Designing a nanobody against a DUF2750 domain-containing protein

The target was a DUF2750 domain-containing protein from Gammaproteobacteria.

Target sequence: MSKLTSDIQANLELFVAETQQSKLVWGMRNEEGWLSCDSTEFENSEVMPFWSSKEDAQTHNVEEWSDFEVLEIPLDIFVEDWLLTLAEDGVLVGTNWNSQLEGKELEPSDLAKMYLD

Starting nanobody, numbered sequentially along the chain: QVQLVESGGGLVQAGGSLRLSCAASRRDFMLSSMAWFRQAPGKEREFVAKISSYGDTTTYGDSVKGRFTISRDKGKNTVYLQMDSLKPEDTAVYYCAAFQPRVVGGRVVTHDYWGQGTQVTVSS

Predicted starting complex, target first:
């Protein structure tokens, strides 16, 4: 069962807490690459979504997204490499979007700061 | 502006080797599958080789299996095509490509990016 709710801020806080505990981040990839979406908050912006548990990512592995595979990313590589890469290219990060695809869209640098301290 | 740049093409004798490089200007292309295609004059573009993001899976066209090897260098955001045992029929412009799945209007589409190509000529 998914732990995610309509409380989008709580879902973001869960993302940071669970990834710090597990040392893993989960994304969705098919043969072509890692999934991104158009931003709902910013025109002409790209968002790449991630989840803090495999189960929560797998709730989206249906319908249009069924060709994707849920795959783990080591947290240290995610923070040190992926967030930097996405920031340089102006790609936002989605964190723990719920079953209605509701959730935060963050600048990668803002997410990275949440792992400091 | 140009996001993929091929290099390493040239003239080589049959049986020889060349190594093509594809430099990506976008770092997030490390998150993309990347591929080589080729097009000889008057022919349609032909798939040559593909490498997944992080390089864990490779796929080759039947005409190049066993002779060509695709690889990628995460640190330099570069993809390579090692071409061995070259034949005159390998003569073509070789193109680097990157692919990204993206949700647009509730549907999943694949965005593709292409380089300008590099000429490879194999003399008999």
């Amino acid at each position: 069962m998914s732990k995610l709710t309509s409380d989008i801020q709580a879902n973001l806080e869960l993302f940071v807490a669970e990834t710090q505990q597990s040392k893993l981040v989960w994304g969705m990839r098919n043969e072509e690459g890692w999934l991104s979406c158009d931003s709902t908050e910013f025109e002409n912006s790209e968002v790449m979504p991630f989840w803090s548990s495999k189960e929560d990512a797998q709730t989206h592995n249906v319908e249009e997204w069924s060709d994707f595979e849920v795959l783990e990313i080591p947290l240290d590589i995610f923070v040190e490499d992926w967030l930097l890469t996405l920031a340089e290219d102006g790609v936002l990060v989605g964190t723990n979007w719920n079953s209605q695809l509701e959730g935060k869209e963050l600048e990668p640098s803002d997410l990275a700061k949440m792992y400091l301290d | 502006q140009v996001q993929l740049v091929e290099s390493g093409g040239g003239l080589v004798q049959a049986g020889g080797s060349l190594r093509l490089s594809c430099a990506a200007s976008r770092r997030d292309f490390m998150l993309s599958s990347m591929a080589w295609f080729r097009q000889a004059p008057g022919k349609e573009r032909e798939f040559v080789a593909k490498i997944s993001s992080y390089g864990d899976t490779t796929t080759y066209g039947d005409s190049v299996k066993g002779r060509f090897t695709i690889s990628r260098d995460k640190g330099k955001n570069t993809v390579y095509l090692q071409m061995d045992s070259l034949k005159p029929e390998d003569t073509a412009v070789y193109y680097c490509a990157a692919f990204q799945p993206r949700v647009v209007g509730g549907r999943v589409v694949t965005h593709d990016y292409w380089g300008q190509g590099t000429q490879v000529t194999v003399s008999s």

All structures here were computer models, and the effects on binding were predicted from those models rather than measured.

1. The first trial combined S33I in CDR1 with V103T in CDR3. Binder S33 had rested against target E32 and hydrogen-bonded to its backbone, while V103 lay against target L35, C37 and W65 and paired its backbone with target S36. The changes were predicted to impair binding severely, so the starting design was kept. No reliable pose emerged to show new contacts. Isoleucine may have crowded a small polar site, or threonine's hydroxyl may have suited its hydrophobic neighbours poorly, but the effects could not be separated.

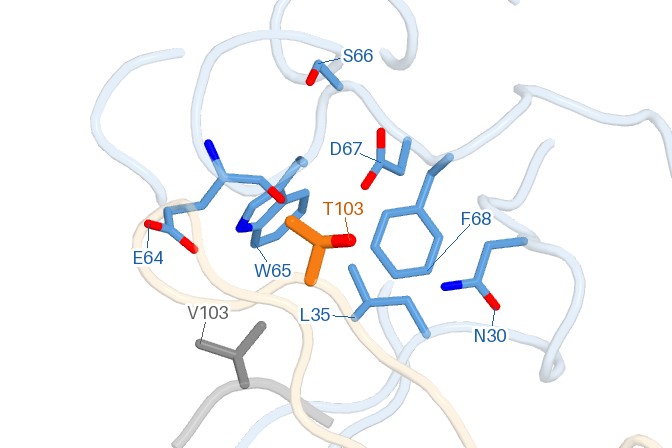
V103T overlaid on the earlier pose near target L35, W65 and F68, with the old side chain gray, the new one orange and target residues blue. Here and below, any dashes link polar atoms that lie close in one sampled model; the discussion ignores those that don't recur across predictions.

2. K50Q in CDR2 and F99L in CDR3 came next. Binder K50 had formed a salt bridge with target E32 and a hydrogen bond to the backbone of target E31, and F99 had packed against the same E32. Predicted binding fell far below that of the starting design, and both changes were dropped. The variant could not be placed with confidence. Glutamine lacks lysine's charge and leucine lacks the broad aromatic face, so the pair plausibly weakened two supports around one glutamate.

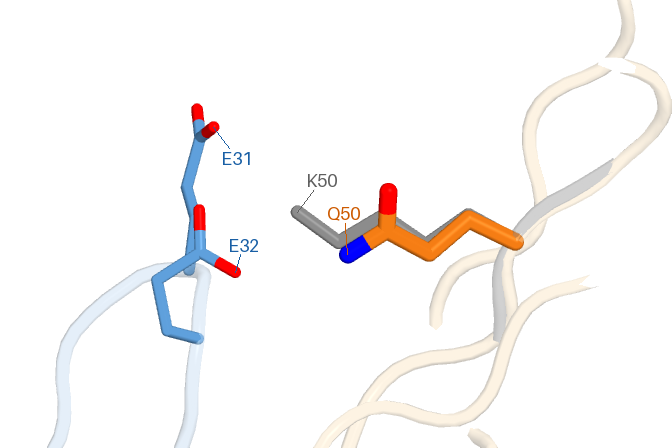
K50Q overlaid on the earlier pose, beside target E31 and E32.

3. This trial made two adjacent CDR1 changes, R27L and D28N. Binder R27 had formed salt bridges with target D81 and E88. Binder D28 sat near the like charges of target E46 and D89, and both binder residues hydrogen-bonded to D89 through their backbones. The pair was predicted to impair binding greatly and was discarded. With no trustworthy pose, the cause remained uncertain, although removing a positive charge from such acidic surroundings seemed a likely cost.

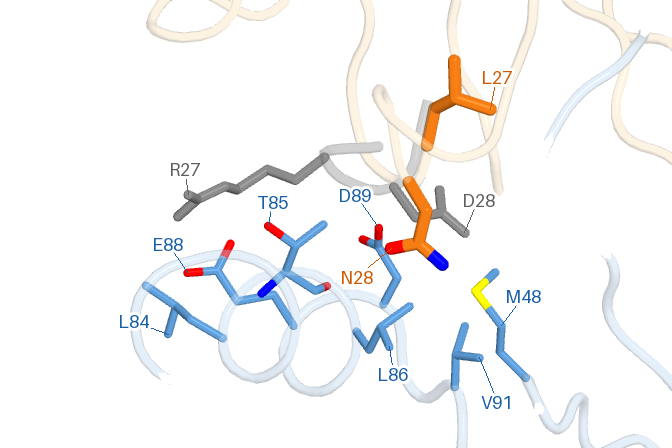
R27L and D28N overlaid on the earlier pose, near target T85, L86, E88 and D89.

4. L31V in CDR1 was paired with Y54T in CDR2. Binder L31 had touched target W34, M48 and W82 and shared a backbone hydrogen bond with W34. Binder Y54 lay against both tryptophans and hydrogen-bonded to W82. The result was a large predicted loss of binding, leaving the starting design in place. Modelling gave no dependable arrangement of the complex. Shrinking both side chains may have left the tryptophans poorly covered, though neither change could be blamed individually.

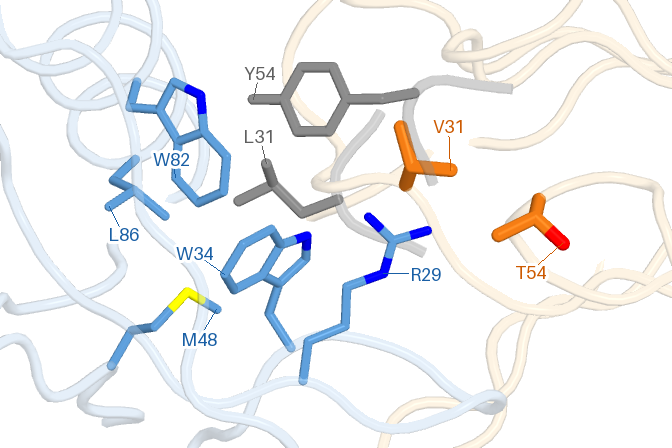
L31V and Y54T, with target R29, W34, M48 and W82.

5. L31F was tried alone, replacing the binder leucine that contacted target W34, M48 and W82. Binding was predicted to stay about the same, and the change was not adopted. Phenylalanine kept those contacts and the backbone hydrogen bond, and also reached T85 and L86 on a target helix. The site apparently had room for a larger hydrophobic group, but touching more of the target brought no clear benefit.

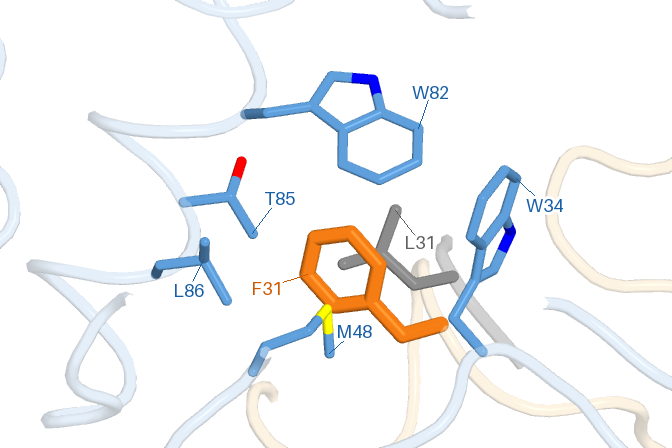
L31F among target W34, M48, W82, T85 and L86.

6. L31F was tried again, now with H111R in CDR3. Binder L31 lay on the target's W34, M48 and W82 patch, whereas H111 had no consistent contact with the target. This combination was predicted to improve binding and became the best design so far. F31 made the same contacts as in trial 5, R111 only grazed target D38, and binder Q100 gained a hydrogen bond to target E46. Since L31F alone had been neutral, the arginine appeared to make the difference, at least alongside F31. It may have complemented the nearby acidic surface or helped position CDR3.

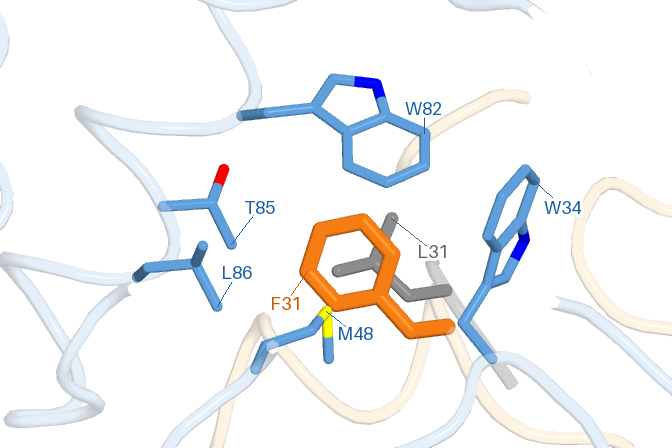
The L31F change of this pair, with target W34, M48, W82, T85 and L86.

7. K50R and D56A, both in CDR2, were made on that new design. Each original residue had formed a salt bridge, binder K50 with target E32 and binder D56 with target R29. Predicted binding was sharply impaired, and neither change was kept. R50 made only marginal contact with E32, A56 had no lasting contact, and binder V103 lost a backbone hydrogen bond to target D38. Losing both bridges probably contributed. Arginine preserved the charge without preserving the interaction, perhaps because of its different length and shape.

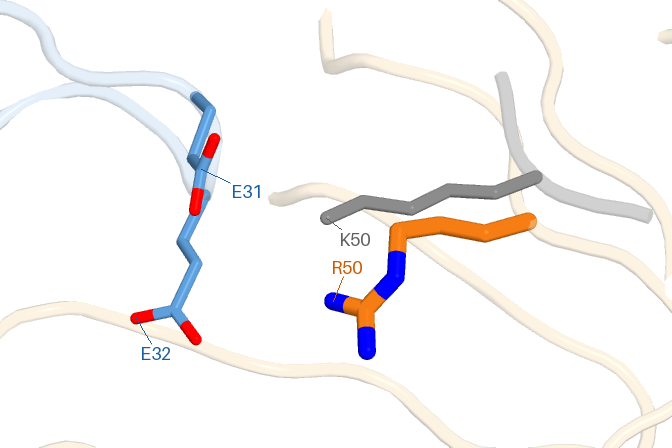
K50R beside target E31 and E32.

8. V108F enlarged a CDR3 valine that had packed against target E64 and F68, with its backbone hydrogen-bonded to E64. The change was predicted to impair binding, so the trial 6 design stood. F108 retained only the F68 contact. Elsewhere, binder R102 lost its packing against target C37, as did binder T110 against target E32. The bulky ring seemed to have shifted the loop at the expense of its neighbours.

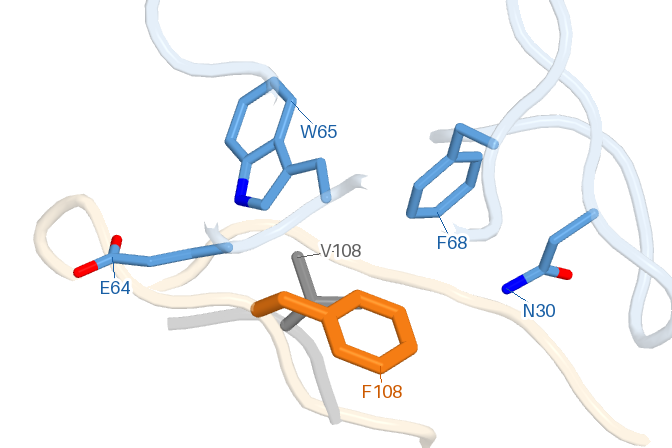
V108F near target N30, E64, W65 and F68.

9. D28L removed a negative charge from CDR1. The binder aspartate had touched target D89 and made a backbone hydrogen bond to it, while sitting close to the negative charges of both D89 and target E46. Predicted binding improved, and this became the best design so far. L28 itself made no steady contact, but the binder arginines beside it changed partners. R26 traded its salt bridge with target E46 for one with D81 and settled against T85. R27 gained a bridge to target E46 while losing its bridge to E88 and its backbone bond to D89. The gain probably came from relieving repulsion and letting the loop rearrange.

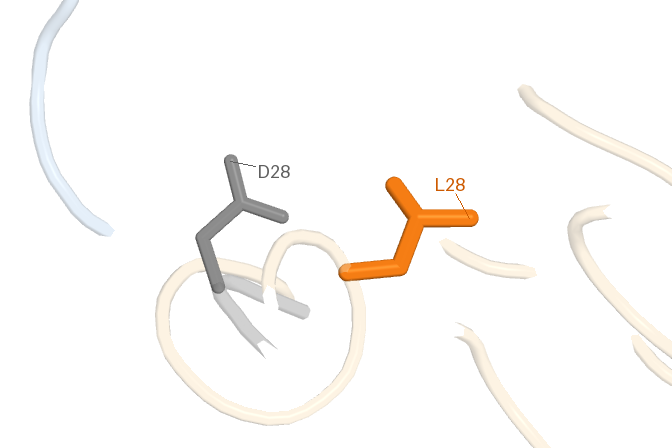
D28L with the old binder overlaid on the new pose, and no target residue near enough to be drawn.

10. F31P was combined with S53H in CDR2. Binder F31 had covered target W34, M48, W82 and L86 and paired its backbone with W34, while S53 only brushed the target stretch from R29 to W34. A severe impairment of binding was predicted, and the trial 9 design was retained. No convincing pose was found. Proline has no backbone NH and restricts the chain, so it may have disrupted the pairing with W34. Histidine may also have been too large for the serine's space.

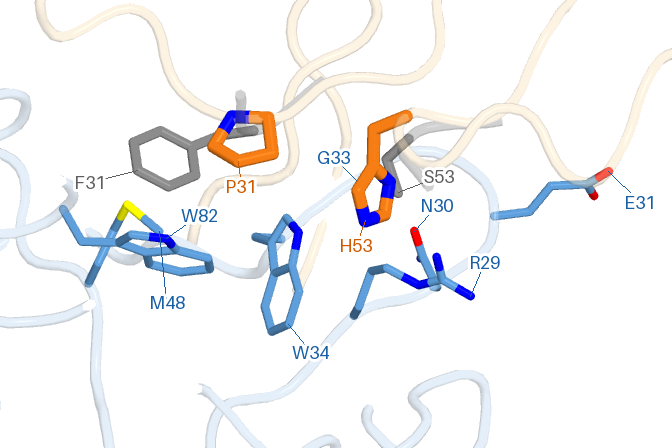
F31P and S53H overlaid on the earlier pose, near target R29, W34, M48 and W82.

11. F31V and Y54Q replaced two binder aromatics. F31 had contacted target W34, M48, W82 and L86, and Y54 at this stage lay against target R29 and W34. Together the changes were predicted to improve binding, and both were carried forward. V31 kept the backbone bond to W34 and the packing with W34 and M48, while Q54 scarcely reached R29 and W34. Binder R27 gained contacts with target T85 and L86, and binder T110 with target E32. Smaller side chains may have let the surrounding loops seat better, though neither change was isolated. Valine had also appeared in trial 4, so its effect probably depended on context, here different residues at binder positions 28, 54 and 111.

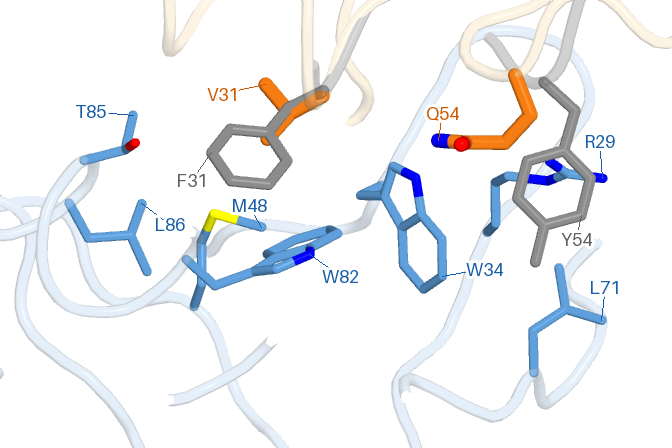
F31V and Y54Q, with target R29, W34, M48, W82, T85 and L86.

12. L28D and V31L restored two starting residues. Binder L28 had no regular partner on the target, while V31 touched target W34 and M48 and paired with the W34 backbone. Compared with the best design so far, binding was predicted to be far weaker, and the reversions were rejected. The complex could not be modelled confidently. Renewed repulsion from the aspartate would agree with trial 9, but the leucine might also have fitted the rearranged interface poorly.

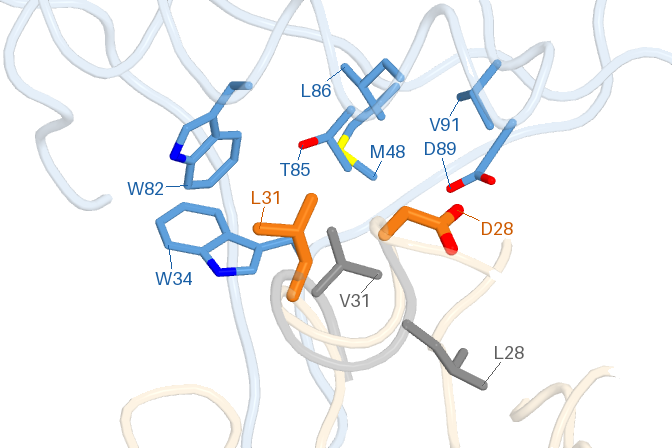
L28D and V31L, with target W34, M48, W82 and D89.

13. P101A changed a CDR3 proline that had nestled among target N30, E32, G33, W34 and F68, with its backbone bonded to target S36. This single change was predicted to impair binding heavily and was not kept. Alanine held the backbone pairing but packed only against F68. Several contacts shifted elsewhere, with binder Q100 exchanging its hydrogen bond to the target W34 backbone for bonds to S36 and E46. The proline ring most likely both filled this hollow and stiffened the loop.

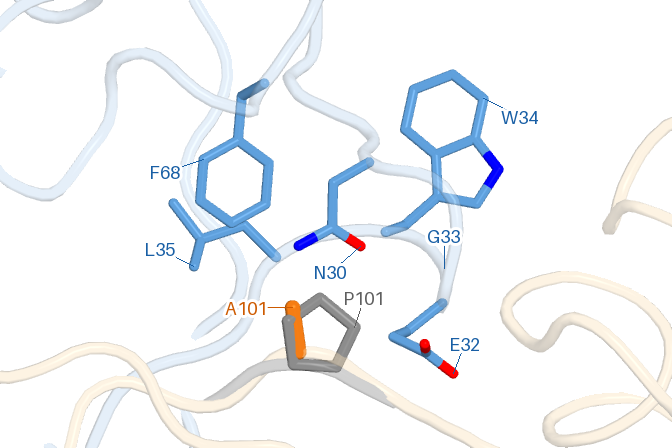
P101A among target N30, E32, G33, W34 and F68.

14. R26K in CDR1 was paired with F99P in CDR3. Binder R26 had formed a salt bridge with target D81 and leaned on T85, and binder F99 had lain against target E32. Predicted binding dropped steeply, so the trial 11 design stayed. Both new residues kept those contacts, which therefore did not explain the result. Despite some gains elsewhere, binder K50 lost its bridge to target E32, and binder R27 and M30 lost packing against target T85 and D81, respectively. Such indirect losses may have mattered, but could not be assigned to either change.

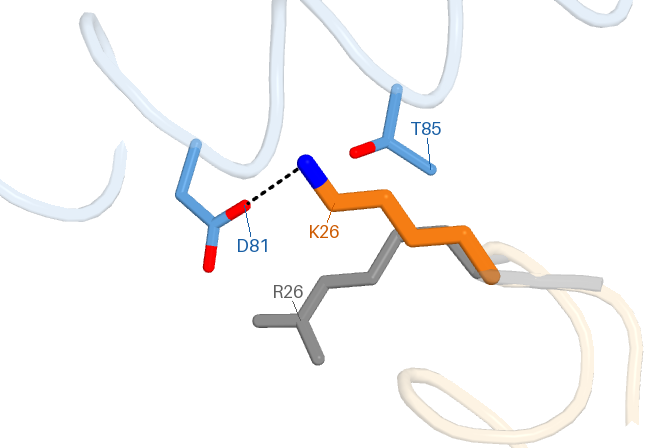
R26K beside target D81 and T85.

15. R107K exchanged one positive residue for another in CDR3, where the arginine had only skimmed target E64. Predicted binding was essentially unchanged, and the arginine was retained. Lysine made the same glancing contact, suggesting that this peripheral position was indifferent to the choice between them.

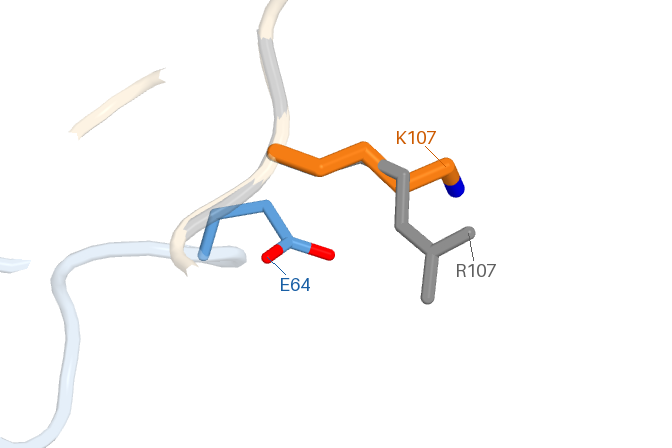
R107K beside target E64.

The best design overall came from trial 11 and differed from the start by D28L, L31V, Y54Q and H111R. It was predicted to bind far better than the starting nanobody, and its interface was modelled with confidence.

Final sequence: QVQLVESGGGLVQAGGSLRLSCAASRRLFMVSSMAWFRQAPGKEREFVAKISSQGDTTTYGDSVKGRFTISRDKGKNTVYLQMDSLKPEDTAVYYCAAFQPRVVGGRVVTRDYWGQGTQVTVSS

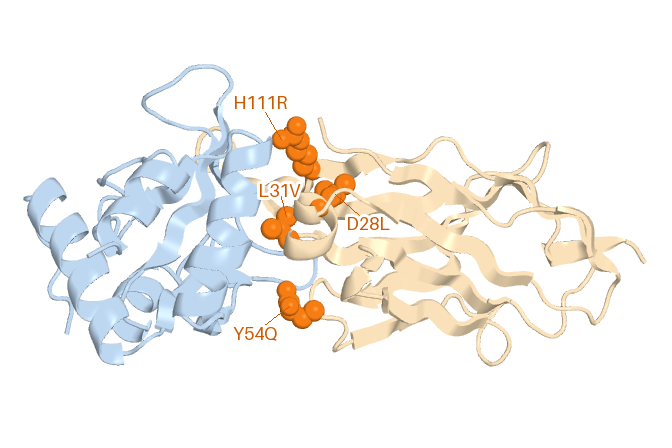
The final complex, with the target pale blue, the binder pale orange and the side chains that differ from the start shown as orange spheres.

For this largely acidic target surface, the predictions favored well-placed positive charges. In the final model, binder R26 paired with target D81, R27 with E46 and D89, K50 with E32, R102 with D38 and E46, and R111 with E46. An acidic binder residue fitted where it had a positive partner, as D56 had in target R29, whereas binder position 28 did better with leucine than with aspartate.

The predictions also favored compact hydrophobic residues where the two backbones met: binder V31 at target W34, P101 at S36, and V103 at S36 and D38. Single changes supported proline over alanine at binder position 101 and valine over phenylalanine at 108. Evidence for the binder's small polar S33, aromatic F99, hydrophobic V103 and the V31 and Q54 combination came only from paired changes. The things to avoid, on these predictions, were negative charge near target E46 and D89, extra bulk at binder position 108, loss of the P101 ring and, more tentatively, new prolines at binder positions 31 or 99 and changes that broke the bridge from binder K50 to target E32.